# Fitting a nanobody to a putative molybdenum carrier

How do you grip a surface that is oily in some places and charged in others? This site on a putative molybdenum carrier from Planctomycetia mixes aromatic and aliphatic side chains with charged groups and exposed backbone. A binder has to cover the greasy parts while finding partners for the polar atoms it takes away from water.

The target: MARLRKVVSGGQTGVDQAALRAARAAGIATGGWMPRRCLTEAGPRPDLADLYGLQATAAADYVERTRANVRDSDGTLWLGPGGSAGYRATLAAAEAHGRTWMVGTLGLTTVGHVVEWLDVHPIAVLNIAGNRESRCPGIGDRAERFLTALFRRLVAEGRTEARETG

The starting nanobody: QVQLQESGGGLVQAGGSLRLSCAASGTTVSTSVMGWYRQAPGKEREFVATITTNPPPYYADSVKGRFTISRDNAKNTVYLQMNSLKPEDTAVYYCAVADILISEDIYWGQGTQVTVSS

Each effect described here rests on a computer's assessment of a predicted interface, so neither structures nor outcomes are measured. Every round mutates the best design so far, called the current lead, and compares the result with it. Residues are numbered sequentially along each chain, without an antibody numbering scheme, and mutations are always in the binder, whose variable loops are CDR1, CDR2 and CDR3.

## CDR2 and the helix around target H113

Q: Is T52→I likely to harm binding?

A: Yes, the predicted harm is large. In CDR2, binder T52 only grazes target H113, yet with isoleucine the nanobody has no reliable placement on the target. So faint a contact doesn't explain the loss, though the loop may need threonine's hydroxyl or smaller size to hold its shape.

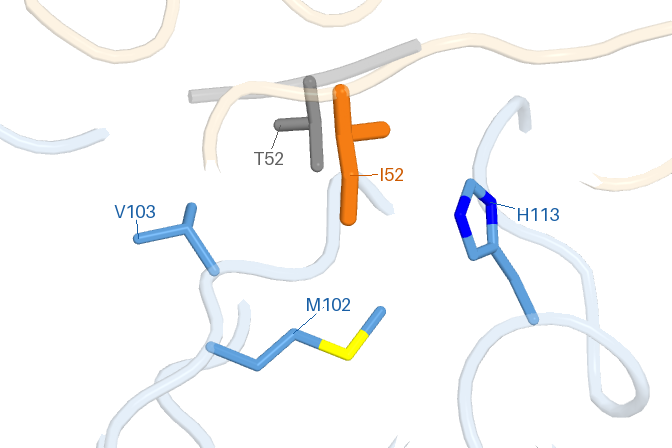
T52→I beside target M102, V103 and H113, with the old side chain in gray, the new one in orange and target residues in blue. These views use one predicted model apiece and draw its polar contacts as dashes; a bond that most other predictions lack is treated as absent in the text.

Q: Is the Y58→L variant predicted to bind more strongly than the current lead, or more weakly?

A: Much more weakly. Binder Y58, also in CDR2, lies against G112, H113 and E116 on a target helix. Leucine yields no convincing complex, perhaps because a purely oily side chain is a poor match for this polar patch.

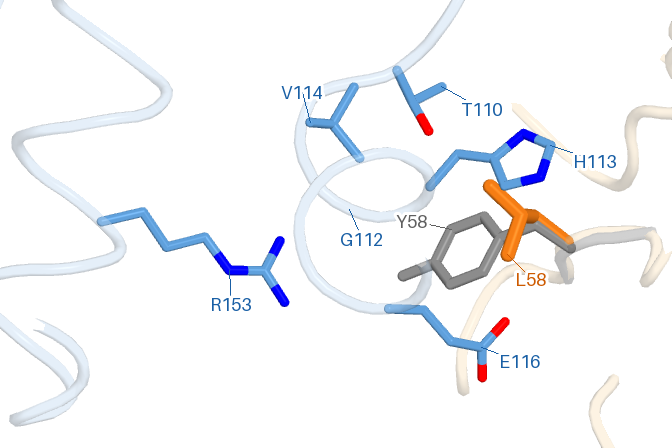
Y58→L, overlaid on the earlier design's pose, near target G112, H113 and E116.

Q: Is predicted binding lost with Y58→N?

A: Yes, it declines sharply. With tyrosine's packing against the target helix removed, the binder's position becomes uncertain. Asparagine is polar, so polarity alone seems insufficient here, and geometry probably matters too.

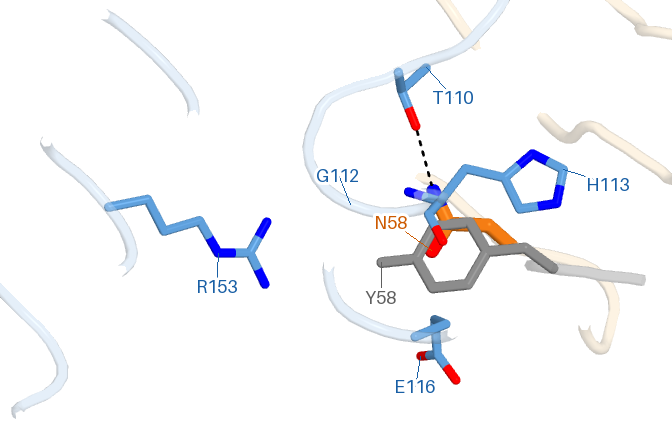
Y58→N near target T110, G112, H113 and E116.

Q: P55→N with A98→P: keep or toss?

A: Toss, as modelled binding is far worse. Binder P55 in CDR2 nestles against target M102, H113 and W117, while binder A98 in CDR3 touches target T105. The double mutant has no dependable docking arrangement. An amide may suit that largely hydrophobic patch poorly, or proline may distort CDR3, but this round cannot separate the two.

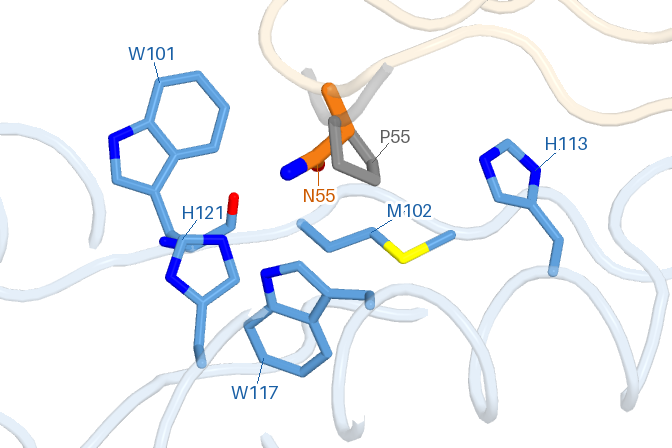
P55→N among target M102, H113 and W117.

## Around target R142 and the W101 strand

Q: What do T53→V and E104→D do to the strength of the complex?

A: They are predicted to strengthen it, and both enter the current lead. In CDR3, binder D104 keeps the glutamate's packing on target P81 and its salt bridge to target R142, using a shorter side chain. Binder position 53, in CDR2, has no consistent target contact before or after. The contacts don't reveal which mutation helps, or why.

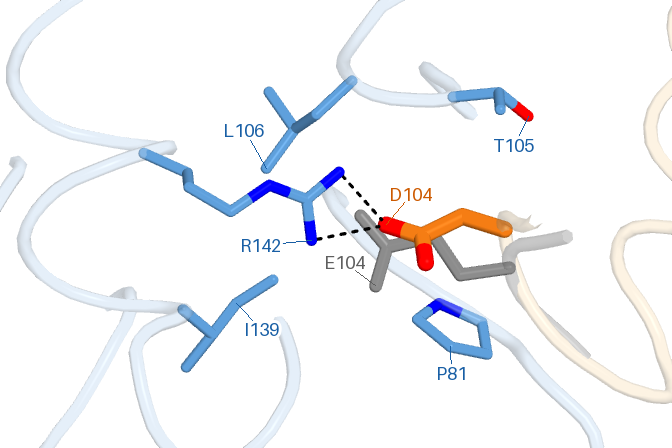
E104→D near target P81 and R142.

Q: Is N54→L likely to harm binding?

A: Yes, it is predicted to be very harmful. Binder N54 in CDR2 rests on target W101 and hydrogen-bonds to its backbone. Leucine's side chain cannot make that bond, which plausibly explains why no credible complex emerges.

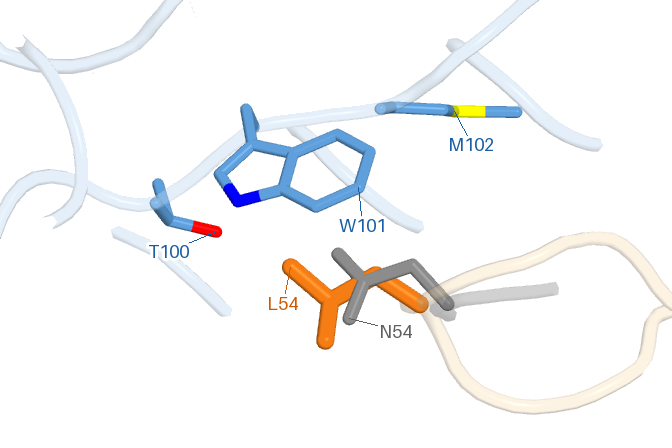
N54→L beside target T100, W101 and M102.

Q: Which better describes the D104→K variant: a stronger predicted binder than the current lead, or a weaker one?

A: A weaker one. Lysine still touches target P81, but the salt bridge to target R142 disappears. Both glutamate and aspartate make that bridge, so the likely problem is putting a positive charge opposite a positive arginine.

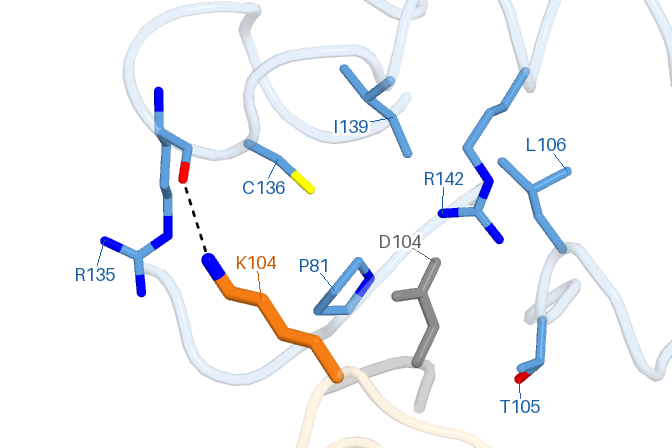
D104→K near target P81, I139 and R142.

## The target loops at P81 and L108, and the adjoining helix

Q: Is binding lost with A96→L and S103→G?

A: Yes, predicted binding falls steeply. In CDR3, binder A96 only brushes target L108, and binder S103 is just within reach of target P81. The variant cannot be placed with confidence. Leucine could crowd the base of the loop and glycine could loosen it, but neither is tested alone.

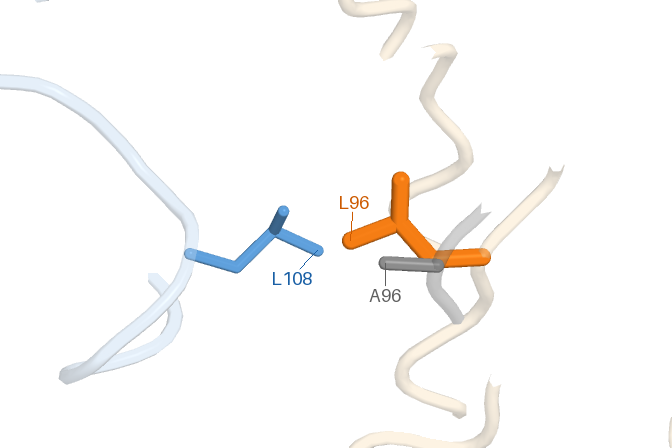
A96→L beside target L108.

Q: S103→I with I106→Q: keep or toss?

A: Toss, since computed binding worsens greatly. Binder I106 in CDR3 lies against target G107 and L108, while binder S103 hardly meets target P81. After the mutations, no trustworthy arrangement appears. Glutamine may spoil a hydrophobic contact, although the new isoleucine could equally be responsible.

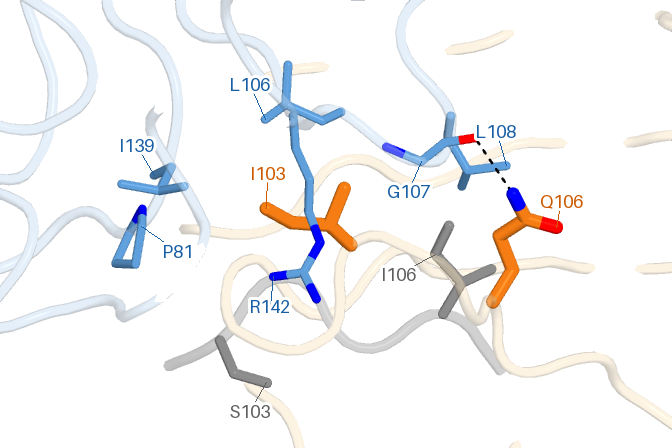
I106→Q and S103→I near target P81, G107 and L108.

Q: What do Y58→S and V97→L do to the strength of the complex?

A: Nothing notable in the prediction, so the current lead stays. Serine gives up tyrosine's broad packing but still touches target H113 and adds a hydrogen bond to target E116, which also gains a salt bridge from binder framework residue K64. Binder position 97, in CDR3, skims target L108 either way. The new polar contacts may make up for the missing ring in a way that leucine and asparagine do not, though V97→L could contribute.

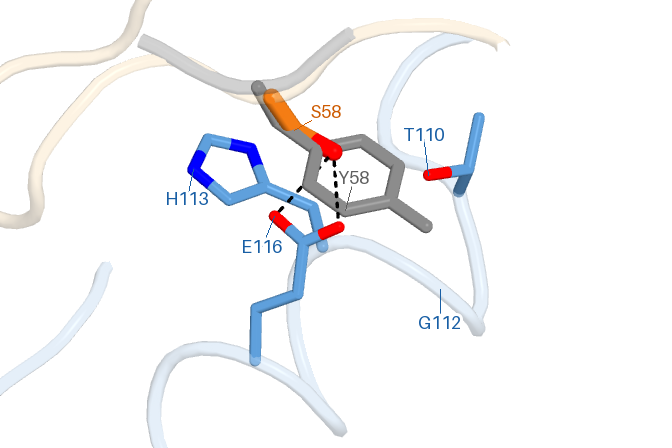
Y58→S near target G112, H113 and E116.

## CDR1 and CDR3 along the target's loops

Q: Is V33→T likely to harm binding?

A: No, it is predicted to help, and it joins the current lead. Binder V33 in CDR1 sits against target T105 and L108. Threonine has nearly the same shape and preserves that packing, while its hydroxyl adds a hydrogen bond to target T105, the likely source of the gain. Elsewhere, binder P55 picks up contact with target W117.

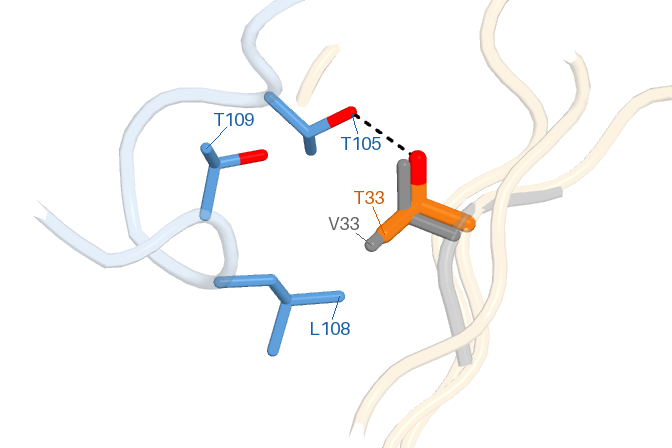
V33→T beside target T105, L108 and T109.

Q: Does S103→I alone make a stronger predicted binder than the current lead, or a weaker one?

A: A far weaker one. Serine's glancing contact with target P81 gives way to no lasting contact at all. That seems too little to explain the drop, so the cause may lie in how CDR3 folds. It also means that I106→Q cannot simply be blamed for the earlier paired result.

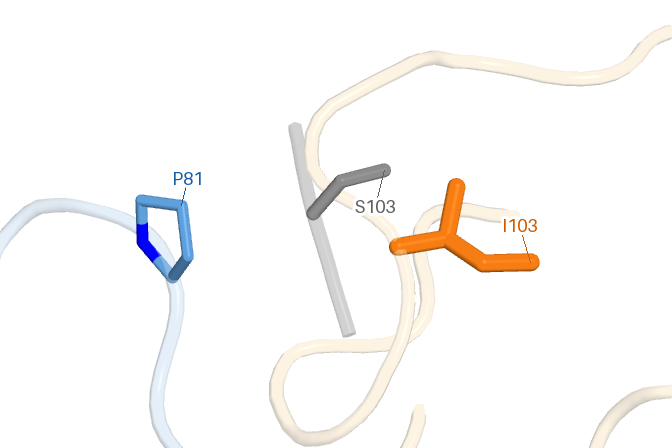
S103→I near target P81.

Q: Is binding lost with D99→N?

A: No, predicted binding improves, and the mutation is carried forward. Neither residue at this CDR3 position stays in touch with the target. The swap removes a negative charge with little change in shape, but the contacts offer no explanation for the benefit.

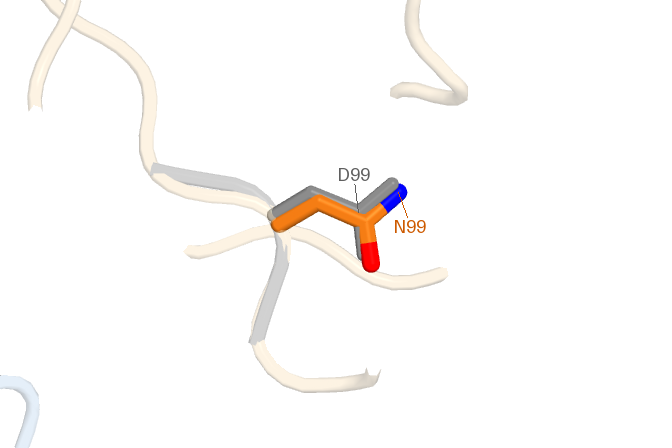
D99→N, with no target residue close enough to be drawn.

## CDR2 facing target H113, E116 and W117

Q: P57→Y: keep or toss?

A: Toss, because expected binding is far worse. Binder P57 makes only marginal contact with target E116, yet tyrosine leaves the complex without a well-defined arrangement. Proline restricts the backbone, so its role here may be to shape CDR2.

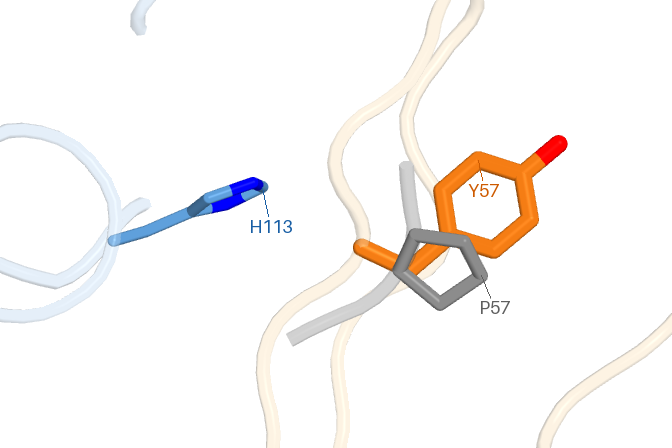
P57→Y, overlaid on the earlier design's pose, near target H113.

Q: What do P55→V and P56→F do to the strength of the complex?

A: They strengthen the modelled complex, and both join the current lead. Binder V55 still touches target M102 but lets go of target H113 and W117. Binder F56 retains the backbone hydrogen bond to target H113 and spreads its ring across target H113, E116, W117 and V120. Binder T50 also gains packing on target H113, as does binder D104 on target R142. The ring's coverage of the helix is an attractive explanation, but neither mutation is isolated.

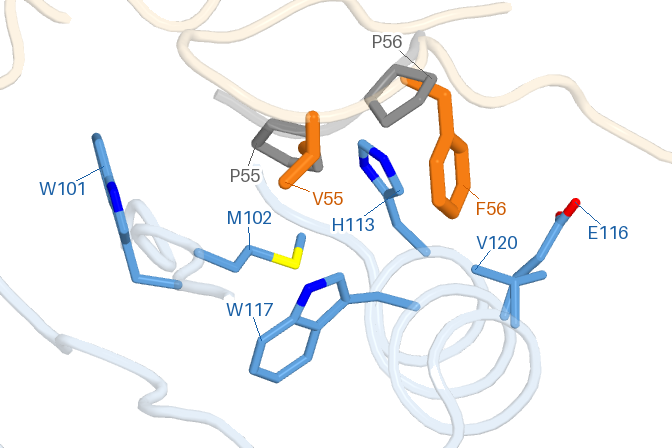
P56→F and P55→V among target M102, H113, E116, W117 and V120.

Q: Are F56→V and S103→W together likely to harm binding?

A: Yes, the predicted loss is large. Binder V56 keeps the backbone hydrogen bond to target H113 but none of the ring's packing. Binder W103 reaches target P81, L106, C136, I139 and R142 and hydrogen-bonds to the backbone of target P137, while binder K64 gains a salt bridge to target E116. However, binder L101 leaves target Y87, and binder D104 loses its packing on target P81 and R142. Either mutation could be responsible, and the new contacts apparently fail to repay those lost.

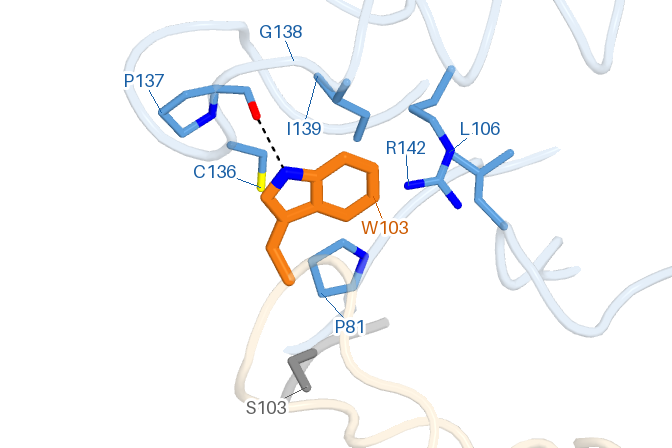
S103→W near target P81, L106, C136, P137, I139 and R142.

## What this target wants

The best design carries V33→T, T53→V, P55→V, P56→F, D99→N and E104→D. It is predicted to bind far better than the starting nanobody, with a confidently modelled interface.

Its sequence: QVQLQESGGGLVQAGGSLRLSCAASGTTVSTSTMGWYRQAPGKEREFVATITVNVFPYYADSVKGRFTISRDNAKNTVYLQMNSLKPEDTAVYYCAVANILISDDIYWGQGTQVTVSS

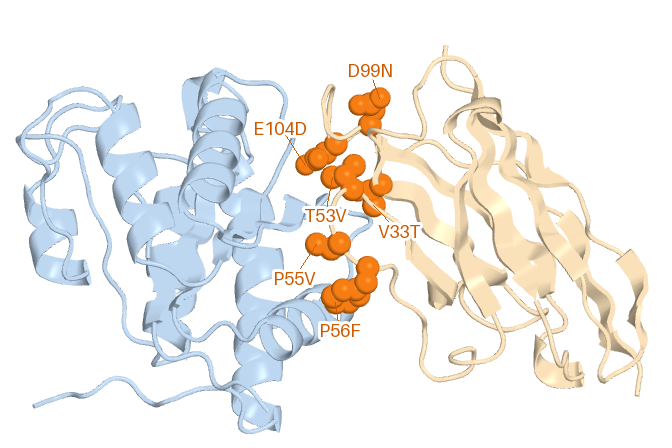
The whole final complex, with the target in pale blue, the binder in pale orange and side chains that differ from the start as orange spheres.

Along the target's H113 helix, the predictions favor broad aromatic coverage from binder F56 and Y58, with binder V55 on nearby target M102. Serine is tolerated at binder position 58 alongside V97→L, whereas leucine and asparagine fare badly. At target W101, they favor binder N54, whose amide can hydrogen-bond to backbone, and binder V53 also touches this tryptophan in the final model.

Around target L108, the favored design gathers binder T33, Y37 and I106, with the small hydroxyl-bearing T33 bonding to target T105 and framework Y37 to the backbone of target L108. Binder F47 covers target T110, binder I100 pairs backbones with target G82, and binder L101 meets target Y87. The predictions also prefer an acid at binder position 104, opposite target R142, and neutral asparagine over aspartate at binder position 99.

They argue against lysine facing that arginine, leucine in place of binder N54, and the bulkier replacements tried at binder T52, P57 and S103. Those last three residues scarcely touch the target, yet changing any one of them can cost a great deal of predicted binding.